Designing a nanobody against ribonuclease VapC

A glutamine at the start of a short helix, just past a loop, marked one side of the site considered here. The target was ribonuclease VapC from an Actinomycetota bacterium, possibly a single domain of it, and the site mixed hydrophobic, polar and charged side chains. The binder was a 123-residue nanobody with three binding loops, CDR1, CDR2 and CDR3. All structures and effects on binding described here were computer predictions, not laboratory measurements.

The target sequence: MFMLDTNVLIALQKGDQEVARKLSTLNQESVGISSIVELEFRAGLIRETADSRSYQIGHAILDSVRVYPFDSSAATSGARLKLLSKNSNKMDTLIAAHAIAMGRVLVTNNTKDFENIPGLKLDNWAE

The starting nanobody: QVQLVESGGGLAQAGGSLRLSCAASGRTGNIYLMAWFRQPPGKEREFVAAGTKSGGTLYYADSVKGRFTISRDNAKNTVYLQMNSLKPEDTAVYYCAAAHWFVGLEEEFFRYWGQGTQVTVSS

The two are predicted to dock like this:
């Protein structure tokens, strides 16, 4: 059971074959994103040229993936992480908190951003 | 398991029209994207058109844009390819394909495939 980081969606948008191949083998219910990741990815799409291939691909990816709302359970997890880090207000902390609250593996292309977060399970699908 | 069955192939004259159908059966509830591919004689299989479950997003290969239209009847779990202004180079075996997510339009990203239907366009 996986939750995807923003950079994984960006890699998929840019045609990363390893991420795409891995995702295509999984059942729909085993993969999702935090609404925090949705926020970050949509912010990136707003900056793109409307109707470009990249813009269209990005919206298709977002339309096909399940989005989990950042709820009270995620907020409780985030509050605990905030006590452990001076930078706990960053989006990465919220994304990690949500993955922990759901008991899911966070998939990211940059595990260094997350490697010292207690209770977080990580994976990397990219080369 | 999802099964895909194509129909509507056959012989057409250049400038003519054909309509292909692809009926999906089995566990179709989680199919997000359905597509048509084709394999011309002696060539690799190539993308033709795709449509999302919502019907809001449609994709076409440049070679068929403006001539072919993909549509979907979700009540019947069926996707259609309306092929107008046919050319001899449209001659191919046409395959229906389906995927759980949008990850790209390369054939390797489609999990389910039909057996194909022959389309032959004579000049």
């Amino acid at each position: 059971m996986f939750m995807l980081d923003t950079n994984v969606l960006i890699a998929l948008q840019k045609g990363d074959q390893e991420v795409a191949r891995k995702l295509s083998t999984l059942n729909q219910e085993s993969v999702g994103i935090s609404s925090i990741v949705e926020l970050e990815f949509r912010a990136g799409l707003i900056r793109e040229t409307a109707d470009s291939r990249s813009y269209q691909i990005g919206h298709a990816i977002l339309d096909s993936v399940r989005v989990y709302p950042f709820d009270s359970s995620a907020a409780t997890s985030g509050a605990r992480l905030k006590l452990l880090s001076k930078n706990s207000n960053k989006m990465d902390t919220l994304i990690a908190a949500h993955a922990i609250a759901m008991g899911r593996v966070l998939v990211t292309n940059n595990t260094k951003d997350f490697e010292n977060i207690p209770g977080l399970k990580l994976d990397n699908w990219a080369e | 398991q999802v099964q895909l069955v194509e129909s509507g192939g056959g012989l057409a004259q250049a400038g003519g029209s054909l309509r292909l159908s692809c009926a999906a059966s089995g566990r179709t509830g989680n199919i997000y994207l359905m597509a048509w591919f084709r394999q011309p004689p002696g060539k690799e299989r190539e993308f033709v058109a795709a449509g999302t479950k919502s019907g809001g997003t449609l994709y076409y290969a440049d070679s068929v844009k403006g001539r072919f239209t993909i549509s979907r009847d979700n009540a019947k779990n069926t996707v259609y390819l309306q092929m107008n202004s046919l050319k001899p180079e449209d001659t191919a075996v046409y395959y229906c394909a389906a995927a759980h997510w949008f990850v790209g339009l390369e054939e390797e990203f489609f999990r389910y495939w039909g057996q194909g239907t022959q389309v032959t366009v004579s000049s």

Residues were numbered sequentially along each chain, not by an antibody scheme. Every substitution was made in the binder, and each candidate was built on the running best and compared with it. At first that was the starting design, which could not be placed reliably on the target.

The first candidate combined Y32→K in CDR1 with W101→G in CDR3, replacing two aromatic residues whose contacts were unknown. Predicted binding was weaker, and the pair was dropped. The binder still had no dependable position. Glycine removes a side chain and loosens the backbone, which may have mattered, but no contacts were available to test that idea.

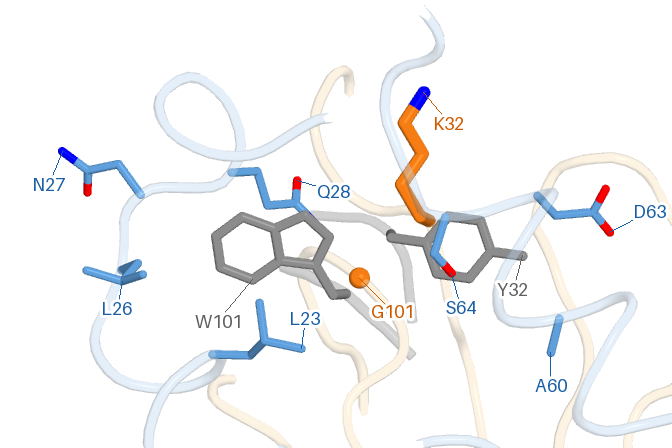
W101→G and Y32→K, with old side chains in gray, new ones in orange and target residues, including L23, Q28 and S64, in blue. Each close-up shows one of several predicted models, with close polar atoms joined by dashes; the text follows the consensus of the predictions, so the two can differ.

The second candidate paired Y32→Q with E108→D in CDR3, again at positions with no established partners. The modelled interface neither improved nor deteriorated, so the starting design stayed. Binder Q32 did hydrogen-bond to target Q28 and lie against target S64, while binder D108 made no lasting contact. Amide side chains pair readily, but this pairing brought no overall gain.

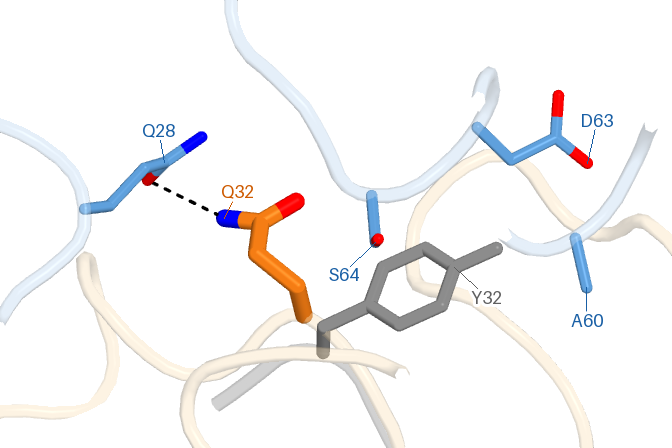
Y32→Q beside target Q28, A60, D63 and S64.

Next came N30→L in CDR1 and F102→M in CDR3, where the old contacts were likewise unknown. The pair was predicted to be tolerated, without benefit, and was not kept. The binder's placement remained uncertain, so little could be learned about either flexible methionine or hydrophobic leucine.

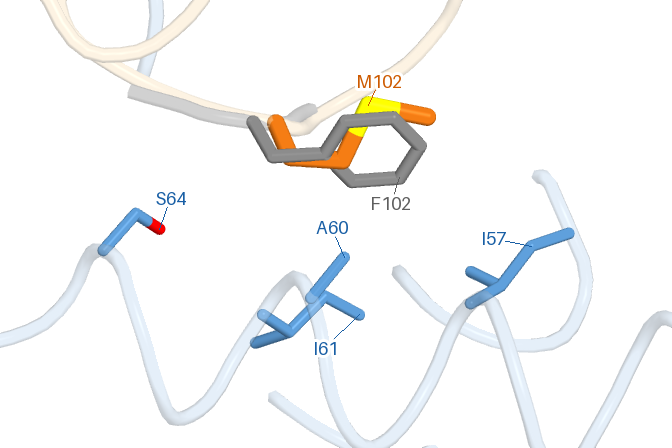
F102→M with target I57, A60, I61 and S64.

The fourth candidate made N30→K, S54→N in CDR2, F102→L and R111→I in CDR3, none of whose original residues had a defined partner. This set was predicted to be damaging and was discarded. It moved a positive charge between loops and removed an aromatic ring, but with no trustworthy pose the cause could not be traced.

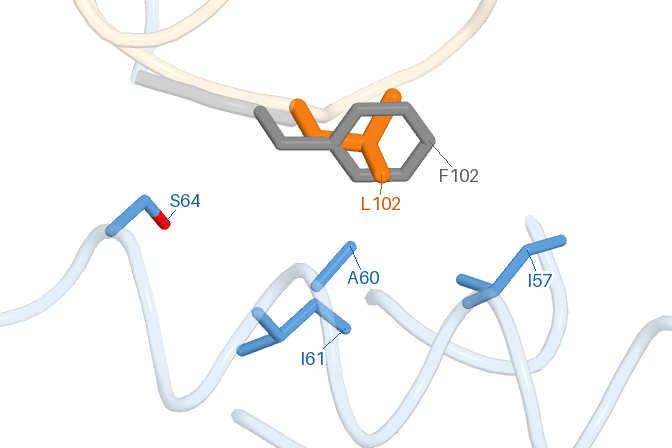
F102→L with target I57, A60, I61 and S64.

The fifth candidate brought Y32→H together with W101→S, V103→I and F109→W in CDR3, still without known contacts to start from. The modelled interface deteriorated, and the starting design remained. No clear pose emerged. Like the first candidate, this one put a very small residue at binder position 101, which hinted that bulk was useful there, although neither isolated that change.

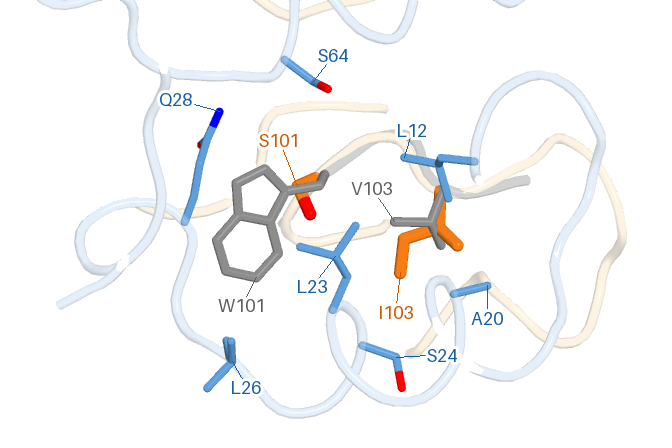
W101→S and V103→I near target L12, A20, L23, L26 and Q28.

The sixth candidate tried V103→I with R111→T, replacing two CDR3 residues that had not been located on the target. Predicted binding was about the same, and neither was retained. With the binder still unsettled, this said little about what either position needed.

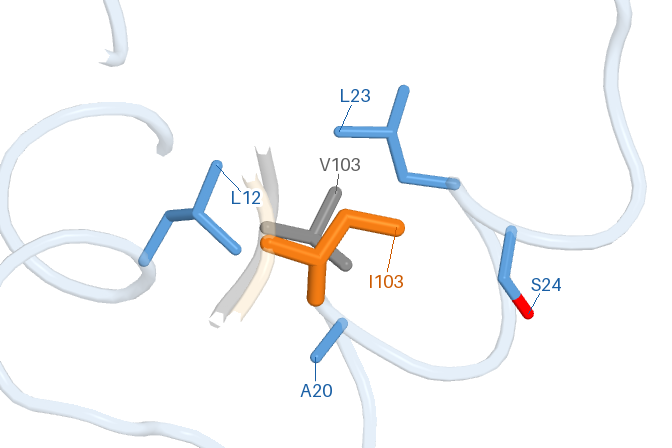
V103→I with target L12, A20, L23 and S24.

The seventh candidate made N30→S and, in CDR3, the charge reversal E106→R, both at residues with no identifiable contacts. Predicted binding was stronger, and this became the running best. The binder now took a definite position, with its S30 against target Q28. Its R106 lay near target R21, a pairing of like charges that should repel, so the new contacts did not readily explain the gain.

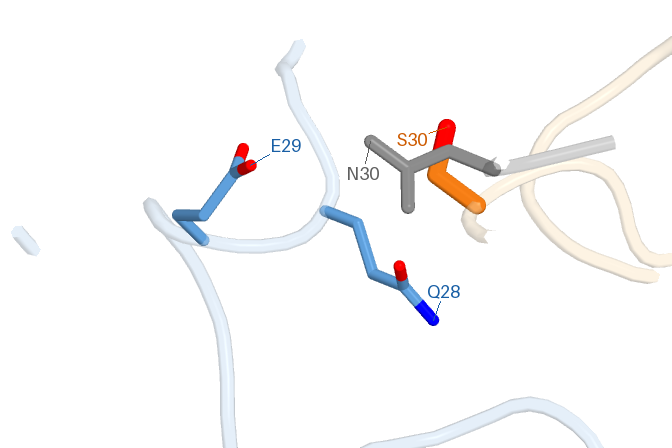
N30→S beside target Q28 and E29.

The eighth candidate combined Y32→K with W101→F. In the running best, binder Y32 hydrogen-bonded to target D63 and rested on D63 and S64, while binder W101 lay among target L23, L26, N27, Q28, V31 and S64. The modelled interface improved greatly, and both substitutions were carried forward. Binder K32 lay along target Q28 and S64, and binder F101 kept most of the tryptophan's neighbors while trading target S64 for V65. A smaller, wholly nonpolar ring may have fitted better among those leucines and valines. Y32→K had also been in the first candidate, with glycine at 101 and a different background, so its own share was uncertain.

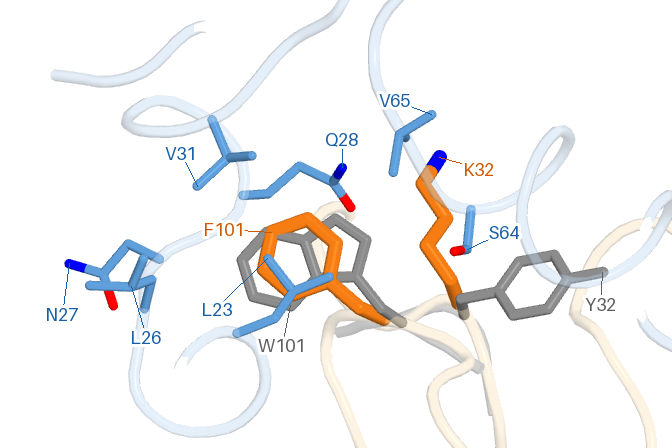
W101→F and Y32→K among target L23, L26, Q28, V31, S64 and V65.

The ninth candidate made T57→V in CDR2 and H100→R in CDR3. Binder T57 had rested on target A60, and binder H100 had only grazed target L26, N27, Q28 and S64. The pair was predicted to destabilize the complex and was rejected. Binder V57 just brushed target Q56 and A60, while binder R100 hydrogen-bonded to target N27, Q28 and the backbone of L26. However, binder F101 lost target V65, and binder R111 lost its hydrogen bond to target N27. The long arginine probably gained its bonds at its neighbors' expense.

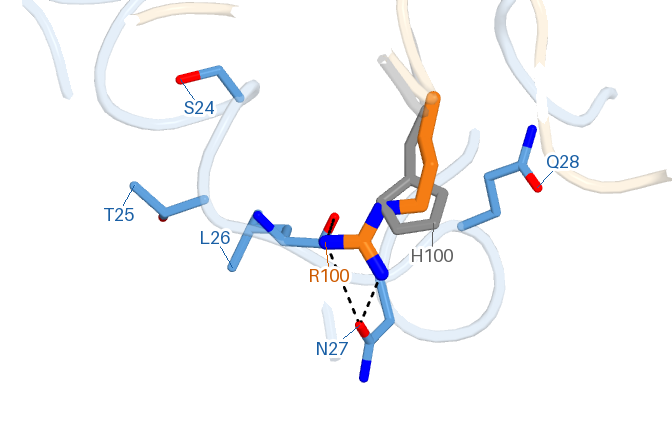
H100→R beside target S24, T25, L26, N27 and Q28.

The tenth candidate paired G56→R in CDR2 with F109→L. The glycine had no steady partner, and the phenylalanine lay on target A20, R21 and S24. Predicted binding was essentially unchanged, so the running best stayed. Binder R56 only skimmed target D63, and binder L109 covered the same residues as the ring had. That helical surface apparently did not require an aromatic side chain.

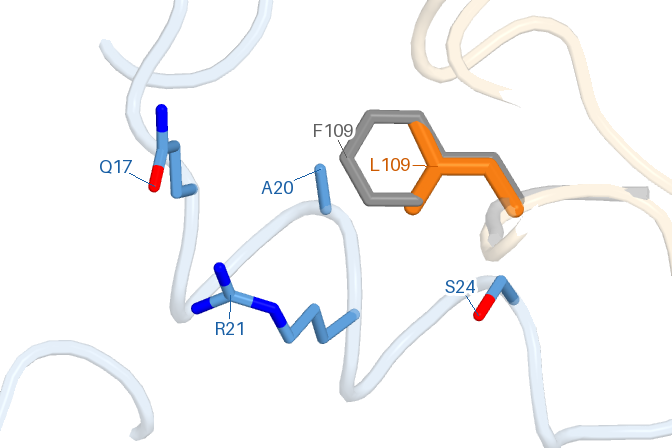
F109→L with target Q17, A20, R21 and S24.

The eleventh candidate carried S30→N, K32→Q, Y59→R in CDR2 and F101→H. Binder S30 had lightly touched target Q28, binder K32 had lain on target Q28 and S64, binder Y59 had hydrogen-bonded to the backbone of target Q56, and binder F101 had occupied the hydrophobic patch. Predicted binding was weaker, and the set was dropped. Hydrogen bonds appeared, including binder N30 to target E29, binder Q32 to target Q28 and binder H101 to the backbone of target L26. Yet the histidine no longer reached target V31 or V65, and binder R59 sat close to target R53. Lost hydrophobic packing and charge repulsion plausibly outweighed the polar gains.

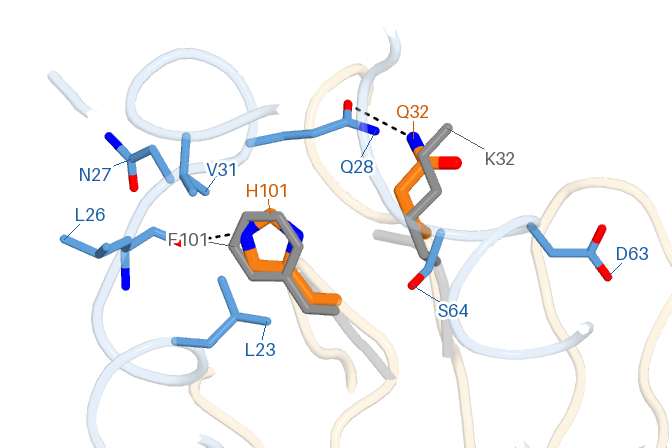
F101→H and K32→Q among target L23, L26, Q28, V31 and S64.

The twelfth candidate joined G56→R, at the glycine without a partner, to H100→R, at the histidine that skirted the target loop around N27. The modelled interface deteriorated sharply, and neither was kept. Binder R56 formed a salt bridge with target D63, and binder R100 hydrogen-bonded to target Q28 and the backbone of S24, T25 and L26. Binder R111 again lost its bond to target N27. Both candidates with R100 shared that loss and a poorer prediction, making this arginine the likelier culprit.

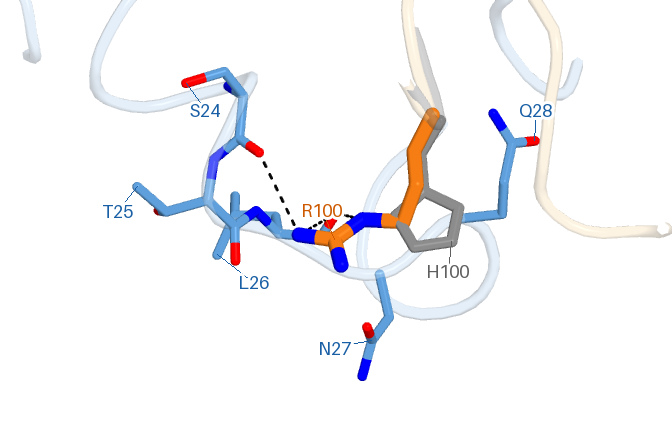
H100→R with target residues S24 through Q28.

The thirteenth candidate made T57→V, H100→N, F102→Y and F109→L. Binder T57 had touched target A60, binder H100 had grazed the loop, and binder F109 had covered target A20, R21 and S24. Binder F102 had packed against target I57, A60 and I61, with its backbone hydrogen-bonded to target S64. The combination was predicted to be advantageous and became the running best. Binder Y102 kept those contacts and reached target L12, which binder V103 no longer touched. Binder N100 hydrogen-bonded to target Q28 and the backbone of L26 without dislodging binder R111. Binder V57 lost contact, and binder L109 kept target A20 and R21. Elsewhere, binder R27 gained a salt bridge to target E29, binder Y59 bonded to target R53, and binder R106 moved away from target R21. The compact amide and longer aromatic side chain may both have helped, but none of the substitutions could be credited alone.

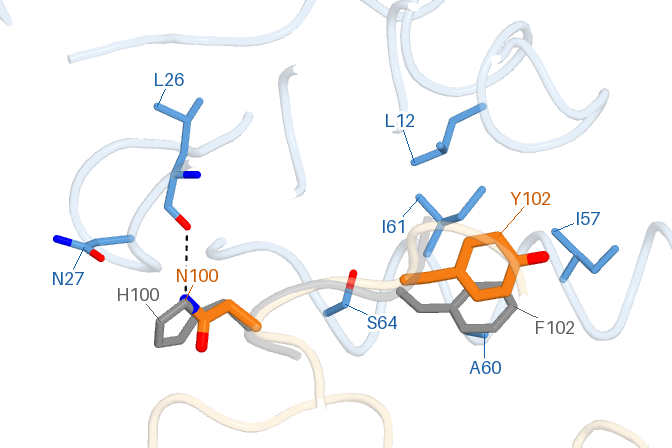
F102→Y and H100→N with target L12, L26, N27, I57, A60, I61 and S64.

The fourteenth candidate made S30→L, Y102→I, V103→T and R111→Y. Binder S30 had brushed target Q28, binder Y102 had spanned target L12, I57, A60 and I61, binder V103 had rested on target L23 and S24, and binder R111 had hydrogen-bonded to target L26 and N27. Predicted binding was far weaker, and the set was discarded. The binder could no longer be placed reliably. Removing a ring, making a hydrophobic contact polar and replacing the arginine all at once probably stripped too much support from CDR3.

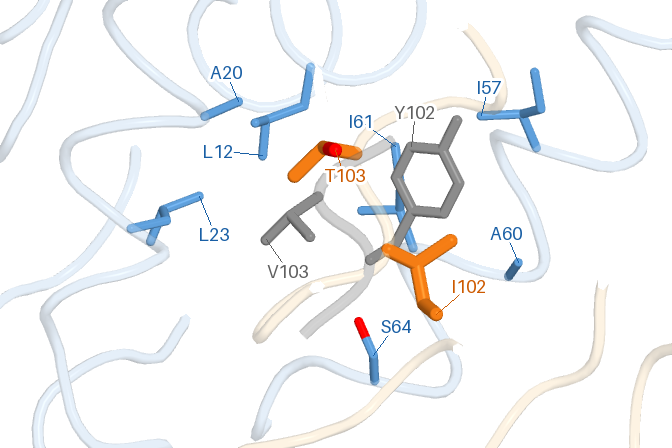
Y102→I and V103→T near target L12, L23, I57, A60 and I61.

The fifteenth candidate paired G56→R with Y59→D. The glycine still had no partner, while the tyrosine lay against target R53 and hydrogen-bonded to it. The pair was predicted to stabilize the complex and was kept. Binder R56 formed a salt bridge with target D63, hydrogen-bonded to target Q56 and packed against target H59, while binder D59 formed a salt bridge with target R53. Matching opposite charges along this helix was the likely benefit. G56→R had brought no gain in its earlier combinations, so its value may have depended on the aspartate or the changed background.

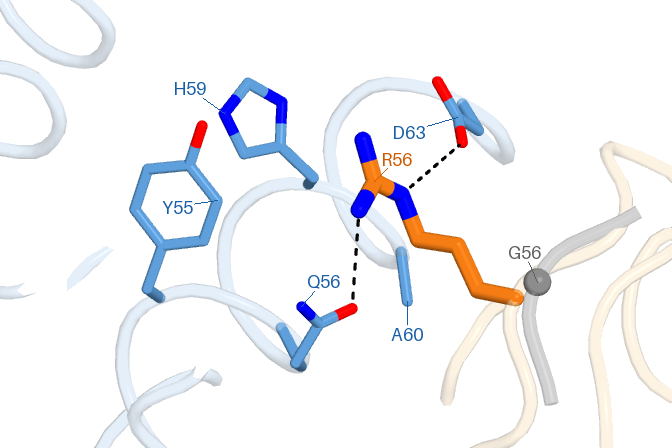
G56→R beside target Y55, Q56, H59, A60 and D63.

That candidate was the best overall, with a confidently modelled interface and far stronger predicted binding than the start. It carried N30→S, Y32→K, G56→R, T57→V, Y59→D, H100→N, W101→F, F102→Y, E106→R and F109→L.

The final nanobody: QVQLVESGGGLAQAGGSLRLSCAASGRTGSIKLMAWFRQPPGKEREFVAAGTKSGRVLDYADSVKGRFTISRDNAKNTVYLQMNSLKPEDTAVYYCAAANFYVGLREELFRYWGQGTQVTVSS

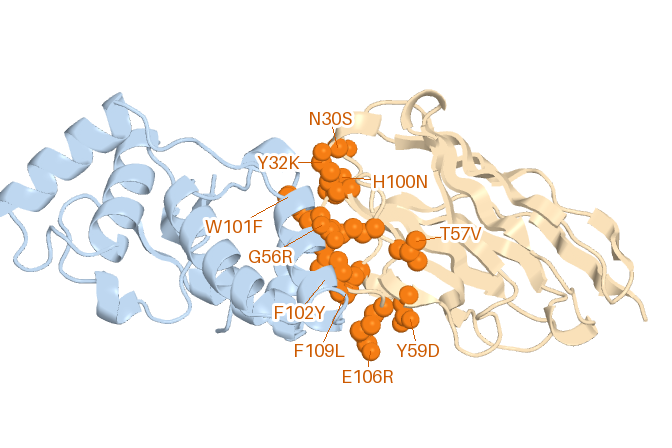
The whole final complex, with the target in pale blue, the binder in pale orange and side chains that differ from the start as orange spheres.

For this target, the predictions favored a core of two aromatic residues in CDR3: phenylalanine at binder position 101, against target L23, L26, V31 and V65, and tyrosine at 102, against target L12, I57, A60 and I61. Binder V103 and L109 extended the nonpolar contact along the target helix from A20 to S24. At the target's L26 to Q28 stretch, they favored a compact hydrogen-bonding residue such as asparagine at binder 100, with binder R111 retained and binder K32 lying along target Q28 and S64. Around the edge they favored complementary charges, with binder R27 facing target E29, binder R56 facing target D63 and binder D59 facing target R53. The features to avoid, each seen only in combination with other substitutions, were arginine at binder 100, a positive charge at 59, small or polar residues at 101, and the simultaneous loss of the ring at 102, the valine at 103 and the arginine at 111. Extra hydrogen bonds did not improve predicted binding when they came with lost packing or displaced an existing bond.